The target is phytanoyl-CoA dioxygenase, from bacteria, and the binder is a nanobody. Residues are numbered sequentially along each chain shown, not by an antibody scheme.

Target sequence: MGVCPVAEEHVRFYSENGYVQFKGFFSREEVAALGEALDQAVANKRERIIGQKGPVAENYALVFNQLVNLWTDYSAVKPYSFHPRLAESARRLAECRHVRIYHDHALIKPPGEKSRETNWHQDAPYWPMEPVGALSAWVAVDDVDLSNGCMQFIPGSHKYGRLEPIKLGVDGESIVDRMKQAGQPVGEPVVMDMPAGGVTFHHGCLFHYATPNRSDRPRRAFAIIYIPDYAVFRGGKEAAGAGDEMEAGKPWDHPLHPILAGEP
Starting binder, the first parent sequence: QVQLQESGGGLVQPGGSLRLSCIASGRTSSISFMGWFRQVPGKERTFVSGILWRSGFAYYVNSVKGRFTISRDRAKNTVYLQMNSLKPEDTAVYYCAANDSAPRERYWGQGTQVTVSS

In silico complex, binder last:
């Protein structure tokens, strides 16, 4: 378990750059156990691949496969989804009194020559909250580098706020290209290579990208999205399915969004 | 525990400017977030802008970005909202909020009316 590694210097870095990386957050033993739990969940849930229908859905499957809300069905995954060191880290980075979980998800990037990039995008356009202060912890279950779909970030791009979404799996869709066409400055990317057990935290509005997986094995990552206490539900649909049971303008107070760290 | 007092509202013509202030008093050491919400009669309060107390990182709803600027003075326990290029659609009661941005929290001011009309 260990002590939360987030210090004041990391909070300042996160505020300015929109991400922070810890290359040794978990031991290889800890993430190996997570990997086993994820492999079982994927084997049992193959039919619940999140995507679109038709040709776009086929291209999306080449980008990555994702399963959401694993903690609700898989007791072996839940200790990682609710991991107290991750949640407290997220709380400190978000500078809030408490964080709730939005959802967890497994992110499996398929290998081989047909594997596709996860093009430049923000997560926040899909999240029905205001302000967008939510952030993701991204846990490397396998070693990651440019050859197998590690993430890249554009430092400071979270400061643009929530922008129009792009559709992943649609050829030519890049939020970076859209910004450049609009004459907005876009910084240089940084690469988030790290061994298994490394973790990044990134702001929901941060521009990020992952290379294709050109290795011979699927690349597994596990992510948790945290909602800071100052964000309210904006209304509409949301991935956990609780949207009809919450009121717009109110806190995310629902059994599918429990507090994971900090005071109520 | 925390009391919030807004000031700076009023009547202004389209394209004009106003500056709202909100002073926090009481047990202010717990403040981690301060912000502004607004409410038009018959509608829910909606988020306008907020600031993380320690870092000063600012959030804006898209409709005000570029026109409104939030800032804080930690020594005075005060948050400010500079509202430029005001539009009739900005007409509302503006509420200061602290710590939790949730509308059910007890850390709300009484509100200050902003009216943008020719």
């Amino acid at each position: 378990m260990g002590v939360c590694p987030v210090a004041e210097e990391h909070v300042r870095f996160y505020s300015e750059n929109g991400y922070v990386q810890f290359k040794g957050f978990f031991s290889r033993e800890e993430v190996a156990a997570l990997g086993e739990a994820l492999d079982q969940a994927v084997a049992n849930k193959r039919e619940r691949i999140i995507g679109q229908k038709g040709p776009v859905a086929e291209n999306y499957a080449l980008v990555f496969n994702q399963l959401v809300n694993l903690w609700t069905d898989y007791s072996a995954v839940k200790p990682y989804s609710f991991h107290p060191r991750l949640a407290e880290s997220a709380r400190r980075l978000a500078e809030c009194r408490h964080v709730r979980i939005y959802h967890d998800h497994a992110l499996i990037k398929p290998p081989g020559e047909k594997s596709r990039e996860t093009n430049w995008h923000q997560d926040a356009p899909y999240w029905p909250m205001e302000p967008v202060g939510a952030l993701s912890a991204w846990v490397a279950v396998d070693d990651v580098d440019l050859s197998n779909g590690c993430m890249q970030f554009i430092p400071g791009s979270h400061k643009y706020g929530r922008l129009e979404p792009i559709k992943l799996g649609v050829d030519g869709e890049s939020i970076v290209d859209r910004m450049k066409q609009a004459g907005q400055p876009v910084g240089e990317p940084v690469v988030m290579d790290m061994p298994a057990g490394g973790v990044t935290f990134h702001h929901g509005c941060l521009f990020h990208y992952a290379t294709p997986n050109r290795s011979d094995r699927p690349r597994r990552a596990f992510a948790i999205i945290y909602i800071p206490d100052y964000a309210v539900f904006r209304g509409g649909k949301e991935a956990a399915g609780a949207g009809d049971e919450m009121e717009a303008g109110k806190p995310w107070d629902h059994p599918l969004h429990p507090i994971l760290a900090g005071e109520p | 525990q925390v009391q919030l007092q807004e000031s700076g509202g009023g009547l202004v013509q389209p394209g004009g400017s106003l500056r709202l202030s909100c002073i926090a008093s009481g047990r202010t050491s717990s403040i981690s977030f301060m912000g502004w919400f607004r409410q038009v009669p018959g509608k829910e309060r909606t988020f306008v802008s907020g600031i993380l107390w320690r870092s000063g990182f600012a959030y804006y709803v898209n409709s005000v970005k570029g026109r409104f600027t939030i800032s804080r003075d930690r020594a005075k326990n005060t948050v400010y909202l500079q509202m430029n290029s005001l539009k009739p659609e900005d007409t509302a009661v503006y509420y200061c909020a602290a710590n939790d941005s949730a509308p059910r929290e007890r850390y709300w001011g009484q509100g200050t009316q902003v009216t943008v009309s020719s």

Every structure and every effect on binding described here comes from a prediction model's assessment of the interface; nothing was measured.

Is F57Q, in CDR2, predicted to let the binder engage the target more strongly? No, far less strongly, so the parent sequence stays. In the parent sequence, the binder's Phe57 lies against the target's His158. With Gln57 the model no longer settles on a reliable placement, so no new contact can be read. A likely reason is that Gln, polar and not aromatic, is a poor replacement for a ring resting on His158.

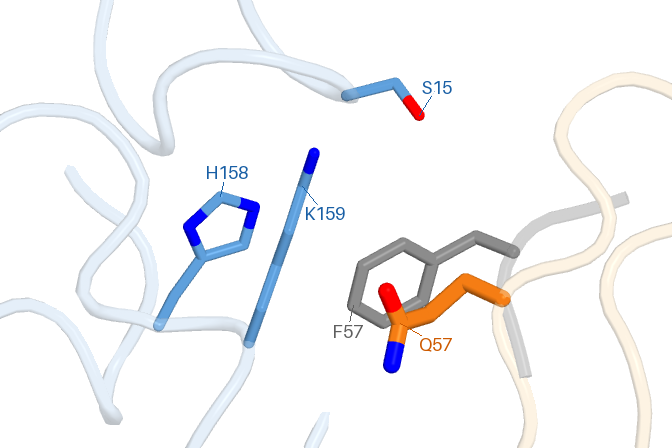
Close-up of F57Q with the target's Ser15, His158 and Lys159; the old side chain is gray, the new one orange and the target's residues blue. In every panel, a dashed line is a polar contact in that particular model; the text goes by what most predictions agree on, which may be fewer bonds.

Does F33H, in CDR1, improve predicted binding to the target? No, it makes it much worse, and the parent sequence is kept. Phe33 packs against the target's Tyr230, one aromatic ring against another. His33 is also aromatic, but smaller and more polar, which probably suits this greasy contact less well. The predicted complex loses its definition, so the fate of the contact itself is unknown.

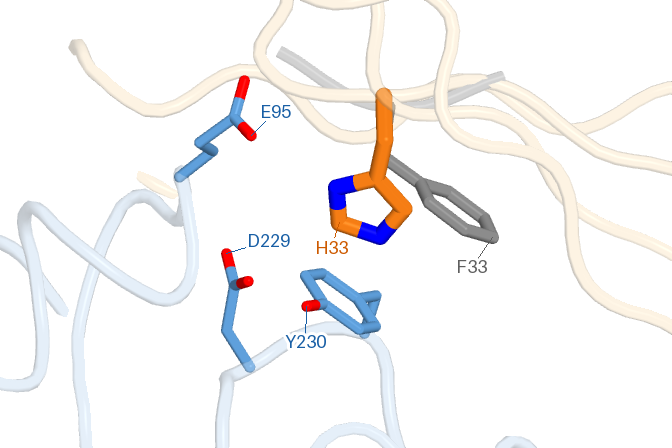
Close-up of F33H with the target's Glu95, Asp229 and Tyr230.

Can you tell me whether S55K, in CDR2, is predicted to improve or worsen binding to the target? It worsens it, by a large margin, and the parent sequence stands. Ser55 is small and hydrogen-bonds to the target's Glu95 through both its backbone and its side chain. Lys carries a positive charge that might seem welcome beside Glu95, yet the model finds no dependable pose for it. Its much greater bulk, where a small residue fitted closely, is a plausible cause.

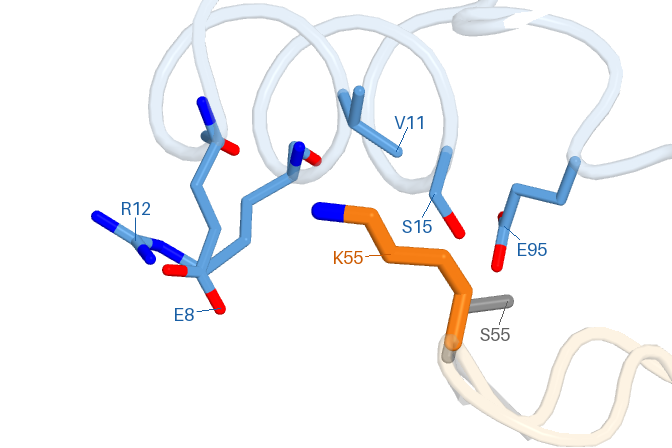
Close-up of S55K with the target's Glu8, Val11, Arg12, Ser15 and Glu95.

I would appreciate it if you could let me know whether the F33Y/P103D/R104W substitution tends to improve or spoil predicted binding to the target. It tends to spoil it badly, so nothing is carried forward. In the parent sequence, Phe33 packs on the target's Tyr230, while in CDR3 Pro103 rests on Pro251 and Arg104 forms a salt bridge with Asp253. R104W removes the positive charge that pairs with Asp253, which may contribute. Still, three changes arrive together and the pose is unreliable, so the blame can't be divided.

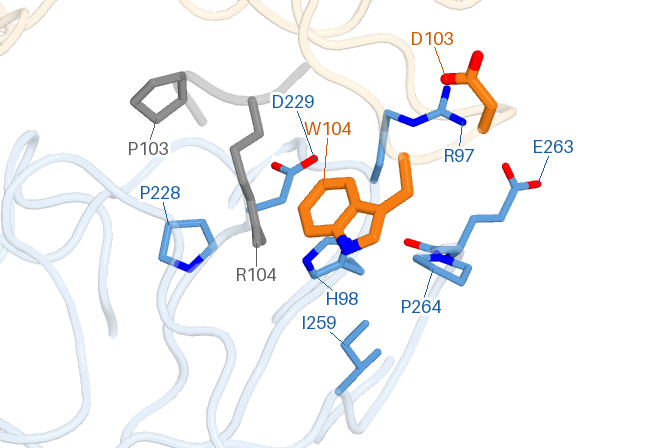
Close-up of P103D and R104W with the target's Arg97, His98, Pro228, Asp229, Ile259, Glu263 and Pro264.

Would you expect Y59F/S101R/A102L to help this binder engage the target? No, predicted engagement seems about the same, and the parent sequence stays. In CDR2, Tyr59 packs on the target's Pro131, Val132 and Gly133 and hydrogen-bonds to His203. Phe59 has no hydroxyl, so that bond goes, but the packing remains and extends to Tyr230. In CDR3, Arg101 brings a positive charge near the target's Arg97, where Ser101 only grazed Asp229; Leu102 finds no lasting contact, and Ala102 had little to lose. Gains and losses may cancel, though the trial can't show which change does what.

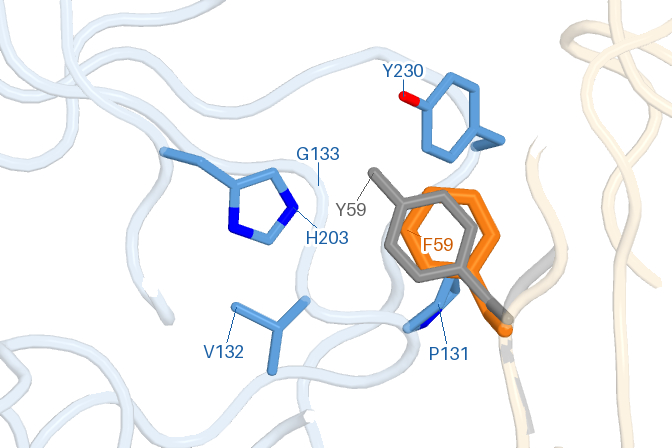
Close-up of Y59F with the target's Pro131, Val132, Gly133, His203 and Tyr230.

Is L52K, in CDR2, predicted to let the binder engage the target more strongly? No, less strongly, and the parent sequence is retained. Leu52 packs on both Glu95 and Tyr230 of the target. Lys52 stays against Glu95 and gains a salt bridge with it, but its packing on Tyr230 disappears. The inference is that one new charge pair doesn't repay the lost nonpolar contact. A salt bridge is not automatically a gain.

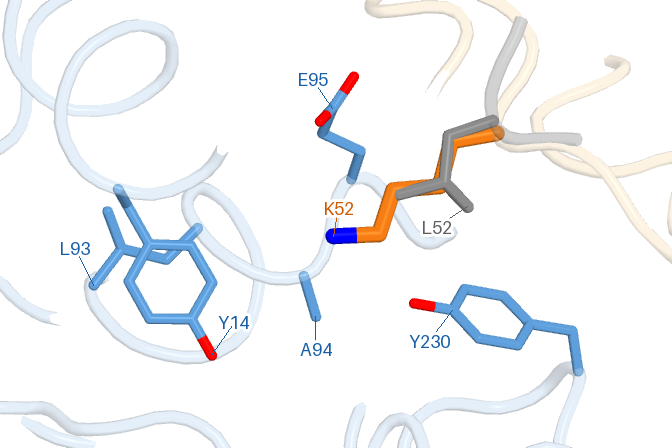
Close-up of L52K with the target's Tyr14, Leu93, Ala94, Glu95 and Tyr230.

Does D100S, in CDR3, improve predicted binding to the target? Yes, and the binder carrying Ser100 becomes the new parent sequence. Asp100 sits at the edge of the interface, lightly touching the target's Arg97 and Asp229. Ser100 keeps only a light touch on Arg97. The contacts are too slight to account for much, but removing a negative charge from beside the equally negative Asp229 is a reasonable explanation.

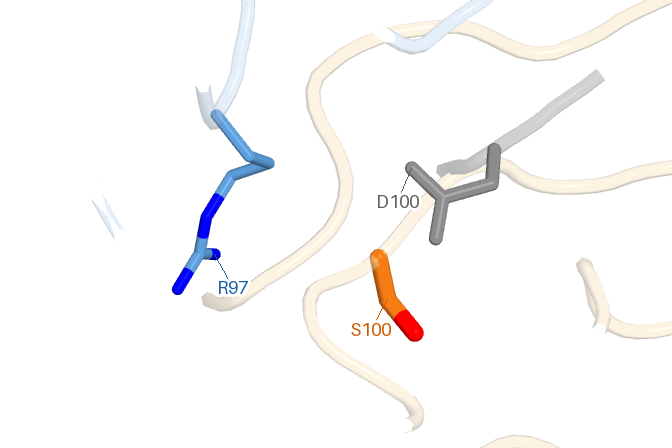
Close-up of D100S with the target's Arg97.

Can you tell me whether A102D/R104P/E105N, all in CDR3, is predicted to improve or worsen binding to the target? It improves it, and all three join Ser100 in the new parent sequence. Before the change, Ala102 and Arg104 make only marginal contact with the target's Pro264 and Pro251, and Glu105 makes no lasting contact. Afterwards Asp102 has no steady partner, Pro104 packs on Glu263, and the backbone of Asn105 hydrogen-bonds to Arg97. Elsewhere, the binder's Phe37 now packs on Val232 and Tyr59 adds Tyr230 to its contacts, while Asn99 gives up its packing on Tyr230. The loop seems better engaged overall, but no single substitution can claim the credit.

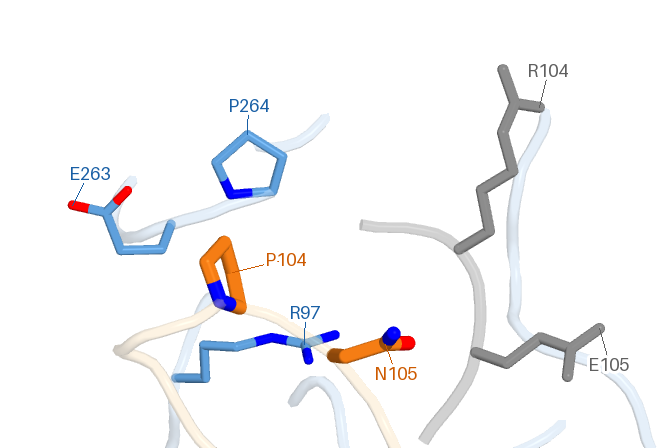
Close-up of R104P and E105N with the target's Arg97, Glu263 and Pro264.

I would appreciate it if you could let me know whether the S101E substitution, in CDR3, tends to improve or spoil predicted binding to the target. It tends to spoil it, so Ser101 remains. Ser101 packs on the target's Arg97, and so does Glu101. An acid beside an arginine sounds favorable on charge alone, yet no salt bridge appears in the model. The listed contacts don't explain the loss.

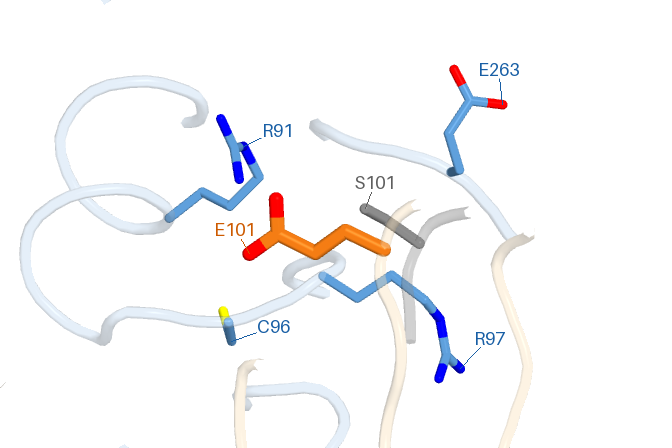
Close-up of S101E with the target's Arg91, Cys96, Arg97 and Glu263.

Would you expect L52M/R54H/Y59Q, all in CDR2, to help this binder engage the target? No, it should hinder engagement severely, according to the prediction, and the parent sequence is unchanged. Leu52 packs on the target's Glu95 and Tyr230, Arg54 forms a salt bridge with Glu8, and Tyr59 packs on Pro131, Val132, Gly133 and Tyr230 while hydrogen-bonding to His203. Met is still nonpolar, but His is a weaker partner for an acid than Arg, and Gln lacks an aromatic ring. Any of these could matter; with no trustworthy pose, they can't be separated.

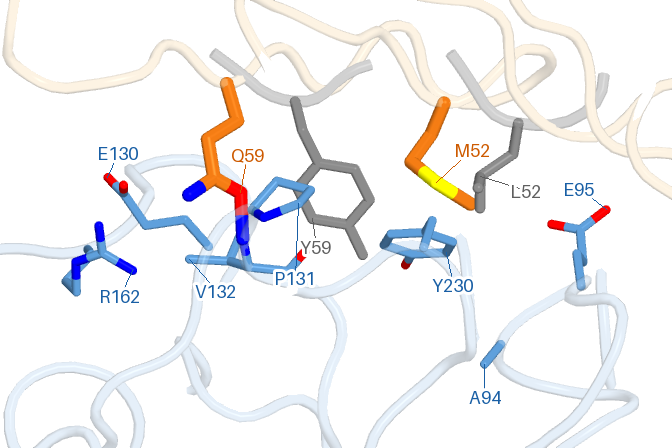
Close-up of L52M and Y59Q with the target's Ala94, Glu95, Glu130, Pro131, Val132, Arg162 and Tyr230.

Is F33V/S55V/F57Y predicted to let the binder engage the target more strongly? No, far less strongly, and none of the three is kept. Phe33 packs on the target's Tyr230, Ser55 hydrogen-bonds to Glu95, and Phe57 packs on His158. Val33 has no ring, and Val55 has no side-chain hydroxyl to bond with Glu95; Tyr57 keeps a ring but adds a polar group. The first two losses look the more costly, but that is only an inference from a joint result without a clear pose.

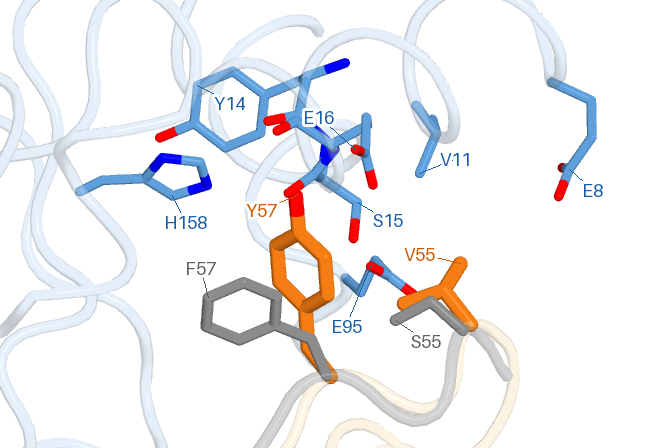
Close-up of S55V and F57Y with the target's Glu8, Val11, Tyr14, Ser15, Glu16, Glu95 and His158.

Does F33Y/Y59P/S101N improve predicted binding to the target? No, it makes it much worse, and the parent sequence holds. Phe33 packs on the target's Tyr230, Ser101 packs on Arg97, and Tyr59 has its broad contact with Pro131, Val132, Gly133 and Tyr230 plus the hydrogen bond to His203. Pro59 has neither a ring of Tyr's kind nor a hydroxyl, so it probably can't replace those contacts. The other two changes may also contribute, and the uncertain pose leaves that open.

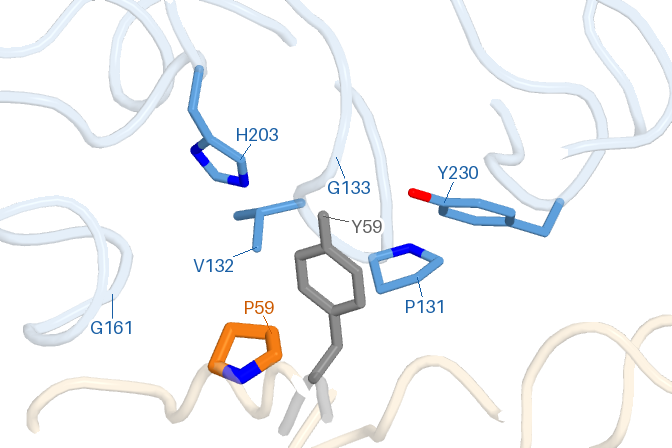
Close-up of Y59P with the target's Pro131, Val132, Gly133, Gly161, His203 and Tyr230.

Can you tell me whether S32T/Y59R/N105Y is predicted to improve or worsen binding to the target? It worsens it greatly, so the parent sequence stays. In CDR1, Ser32 just brushes the target's Glu95, Cys96 and Arg97; Tyr59 packs widely and bonds to His203; Asn105 reaches Arg97 through its backbone. Arg59 swaps an aromatic ring for a long charged chain, a likely poor match for the nonpolar Pro131 and Val132. The effects of Thr32 and Tyr105 can't be isolated.

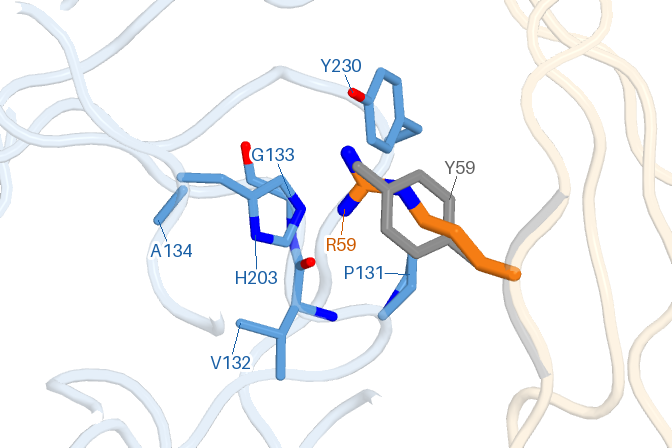
Close-up of Y59R with the target's Pro131, Val132, Gly133, Ala134, His203 and Tyr230.

I would appreciate it if you could let me know whether the S32W/L52F/N105W substitution tends to improve or spoil predicted binding to the target. It tends to spoil it, again heavily, and nothing is carried forward. Ser32 lies lightly by the target's Glu95, Cys96 and Arg97, Leu52 packs on Glu95 and Tyr230, and Asn105 makes its backbone hydrogen bond to Arg97. All three replacements are bulkier aromatics, so crowding is a fair guess. The model offers no firm pose to test it.

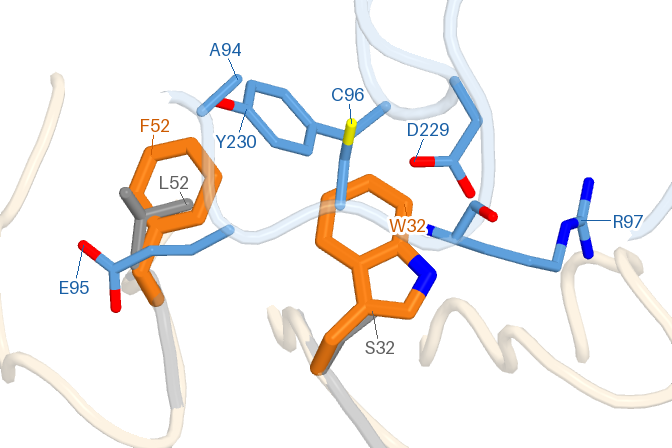
Close-up of S32W and L52F with the target's Ala94, Glu95, Cys96, Arg97, Asp229 and Tyr230.

Would you expect L52Y/F57N/P104Q to help this binder engage the target? No, the prediction is that it should strongly hinder engagement, and the parent sequence remains. Leu52 packs on the target's Glu95 and Tyr230, Phe57 on His158, and Pro104 on Glu263. Asn57 is small and polar where a ring had been, which probably hurts, but Tyr52 and Gln104 change at the same time and the placement is unresolved.

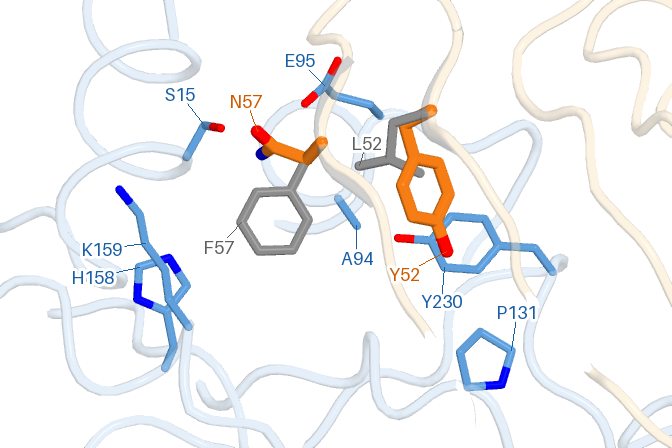
Close-up of L52Y and F57N with the target's Ser15, Ala94, Glu95, Pro131, His158, Lys159 and Tyr230.

Is S101T, in CDR3, predicted to let the binder engage the target more strongly? No, less strongly, and Ser101 is kept. Thr is only a little larger than Ser and still packs on the target's Arg97; the binder's Pro104 even gains packing there. The contacts therefore don't explain the decline, and they show that an added contact need not mean stronger predicted binding.

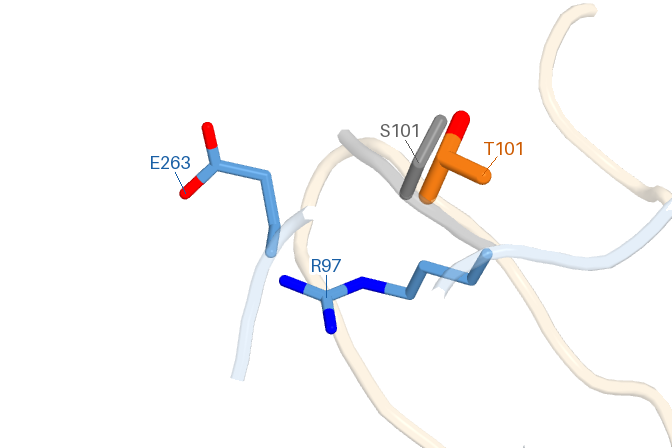
Close-up of S101T with the target's Arg97 and Glu263.

The best design is the parent sequence left standing, with D100S/A102D/R104P/E105N relative to the start. Its predicted binding is far better than the starting binder's, and its modelled interface is confident.

Final binder: QVQLQESGGGLVQPGGSLRLSCIASGRTSSISFMGWFRQVPGKERTFVSGILWRSGFAYYVNSVKGRFTISRDRAKNTVYLQMNSLKPEDTAVYYCAANSSDPPNRYWGQGTQVTVSS

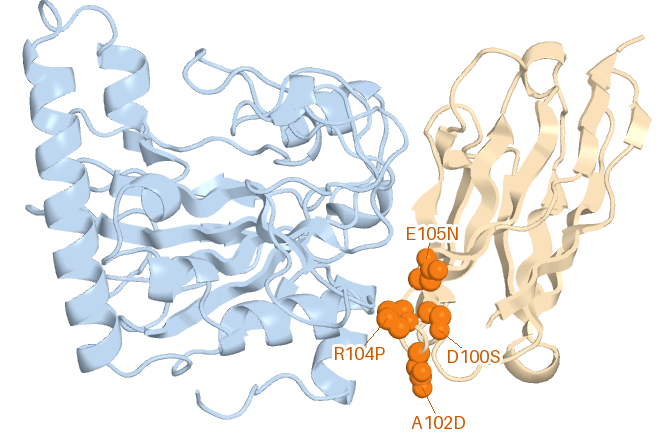
The whole final complex, with the target pale blue, the binder pale orange and the side chains that differ from the start shown as orange spheres.

What does this target want from a binder? The predictions favor Phe at 33 against the target's Tyr230 and Phe at 57 against His158; a single change to His or Gln, respectively, is very costly. At 52 they favor nonpolar Leu, which touches both Glu95 and Tyr230, over Lys. At 55 they favor small Ser, bonded to Glu95, over bulky Lys. Tyr59 spans Pro131, Val132, Gly133 and Tyr230; Phe appears tolerable there in a mixed trial, while Gln, Arg and Pro occur only in trials that fail badly. Arg54 suits the acidic Glu8, though its one replacement was tested in company.

In CDR3, Ser is favored over Asp at 100, near Asp229, and over Glu or Thr at 101, beside Arg97. Asp102, Pro104 and Asn105 are favored as a set, their separate shares unknown. The things to avoid are polar or charged replacements at the packing positions, bulk at 55, and the assumption that a new salt bridge or extra contact must strengthen binding.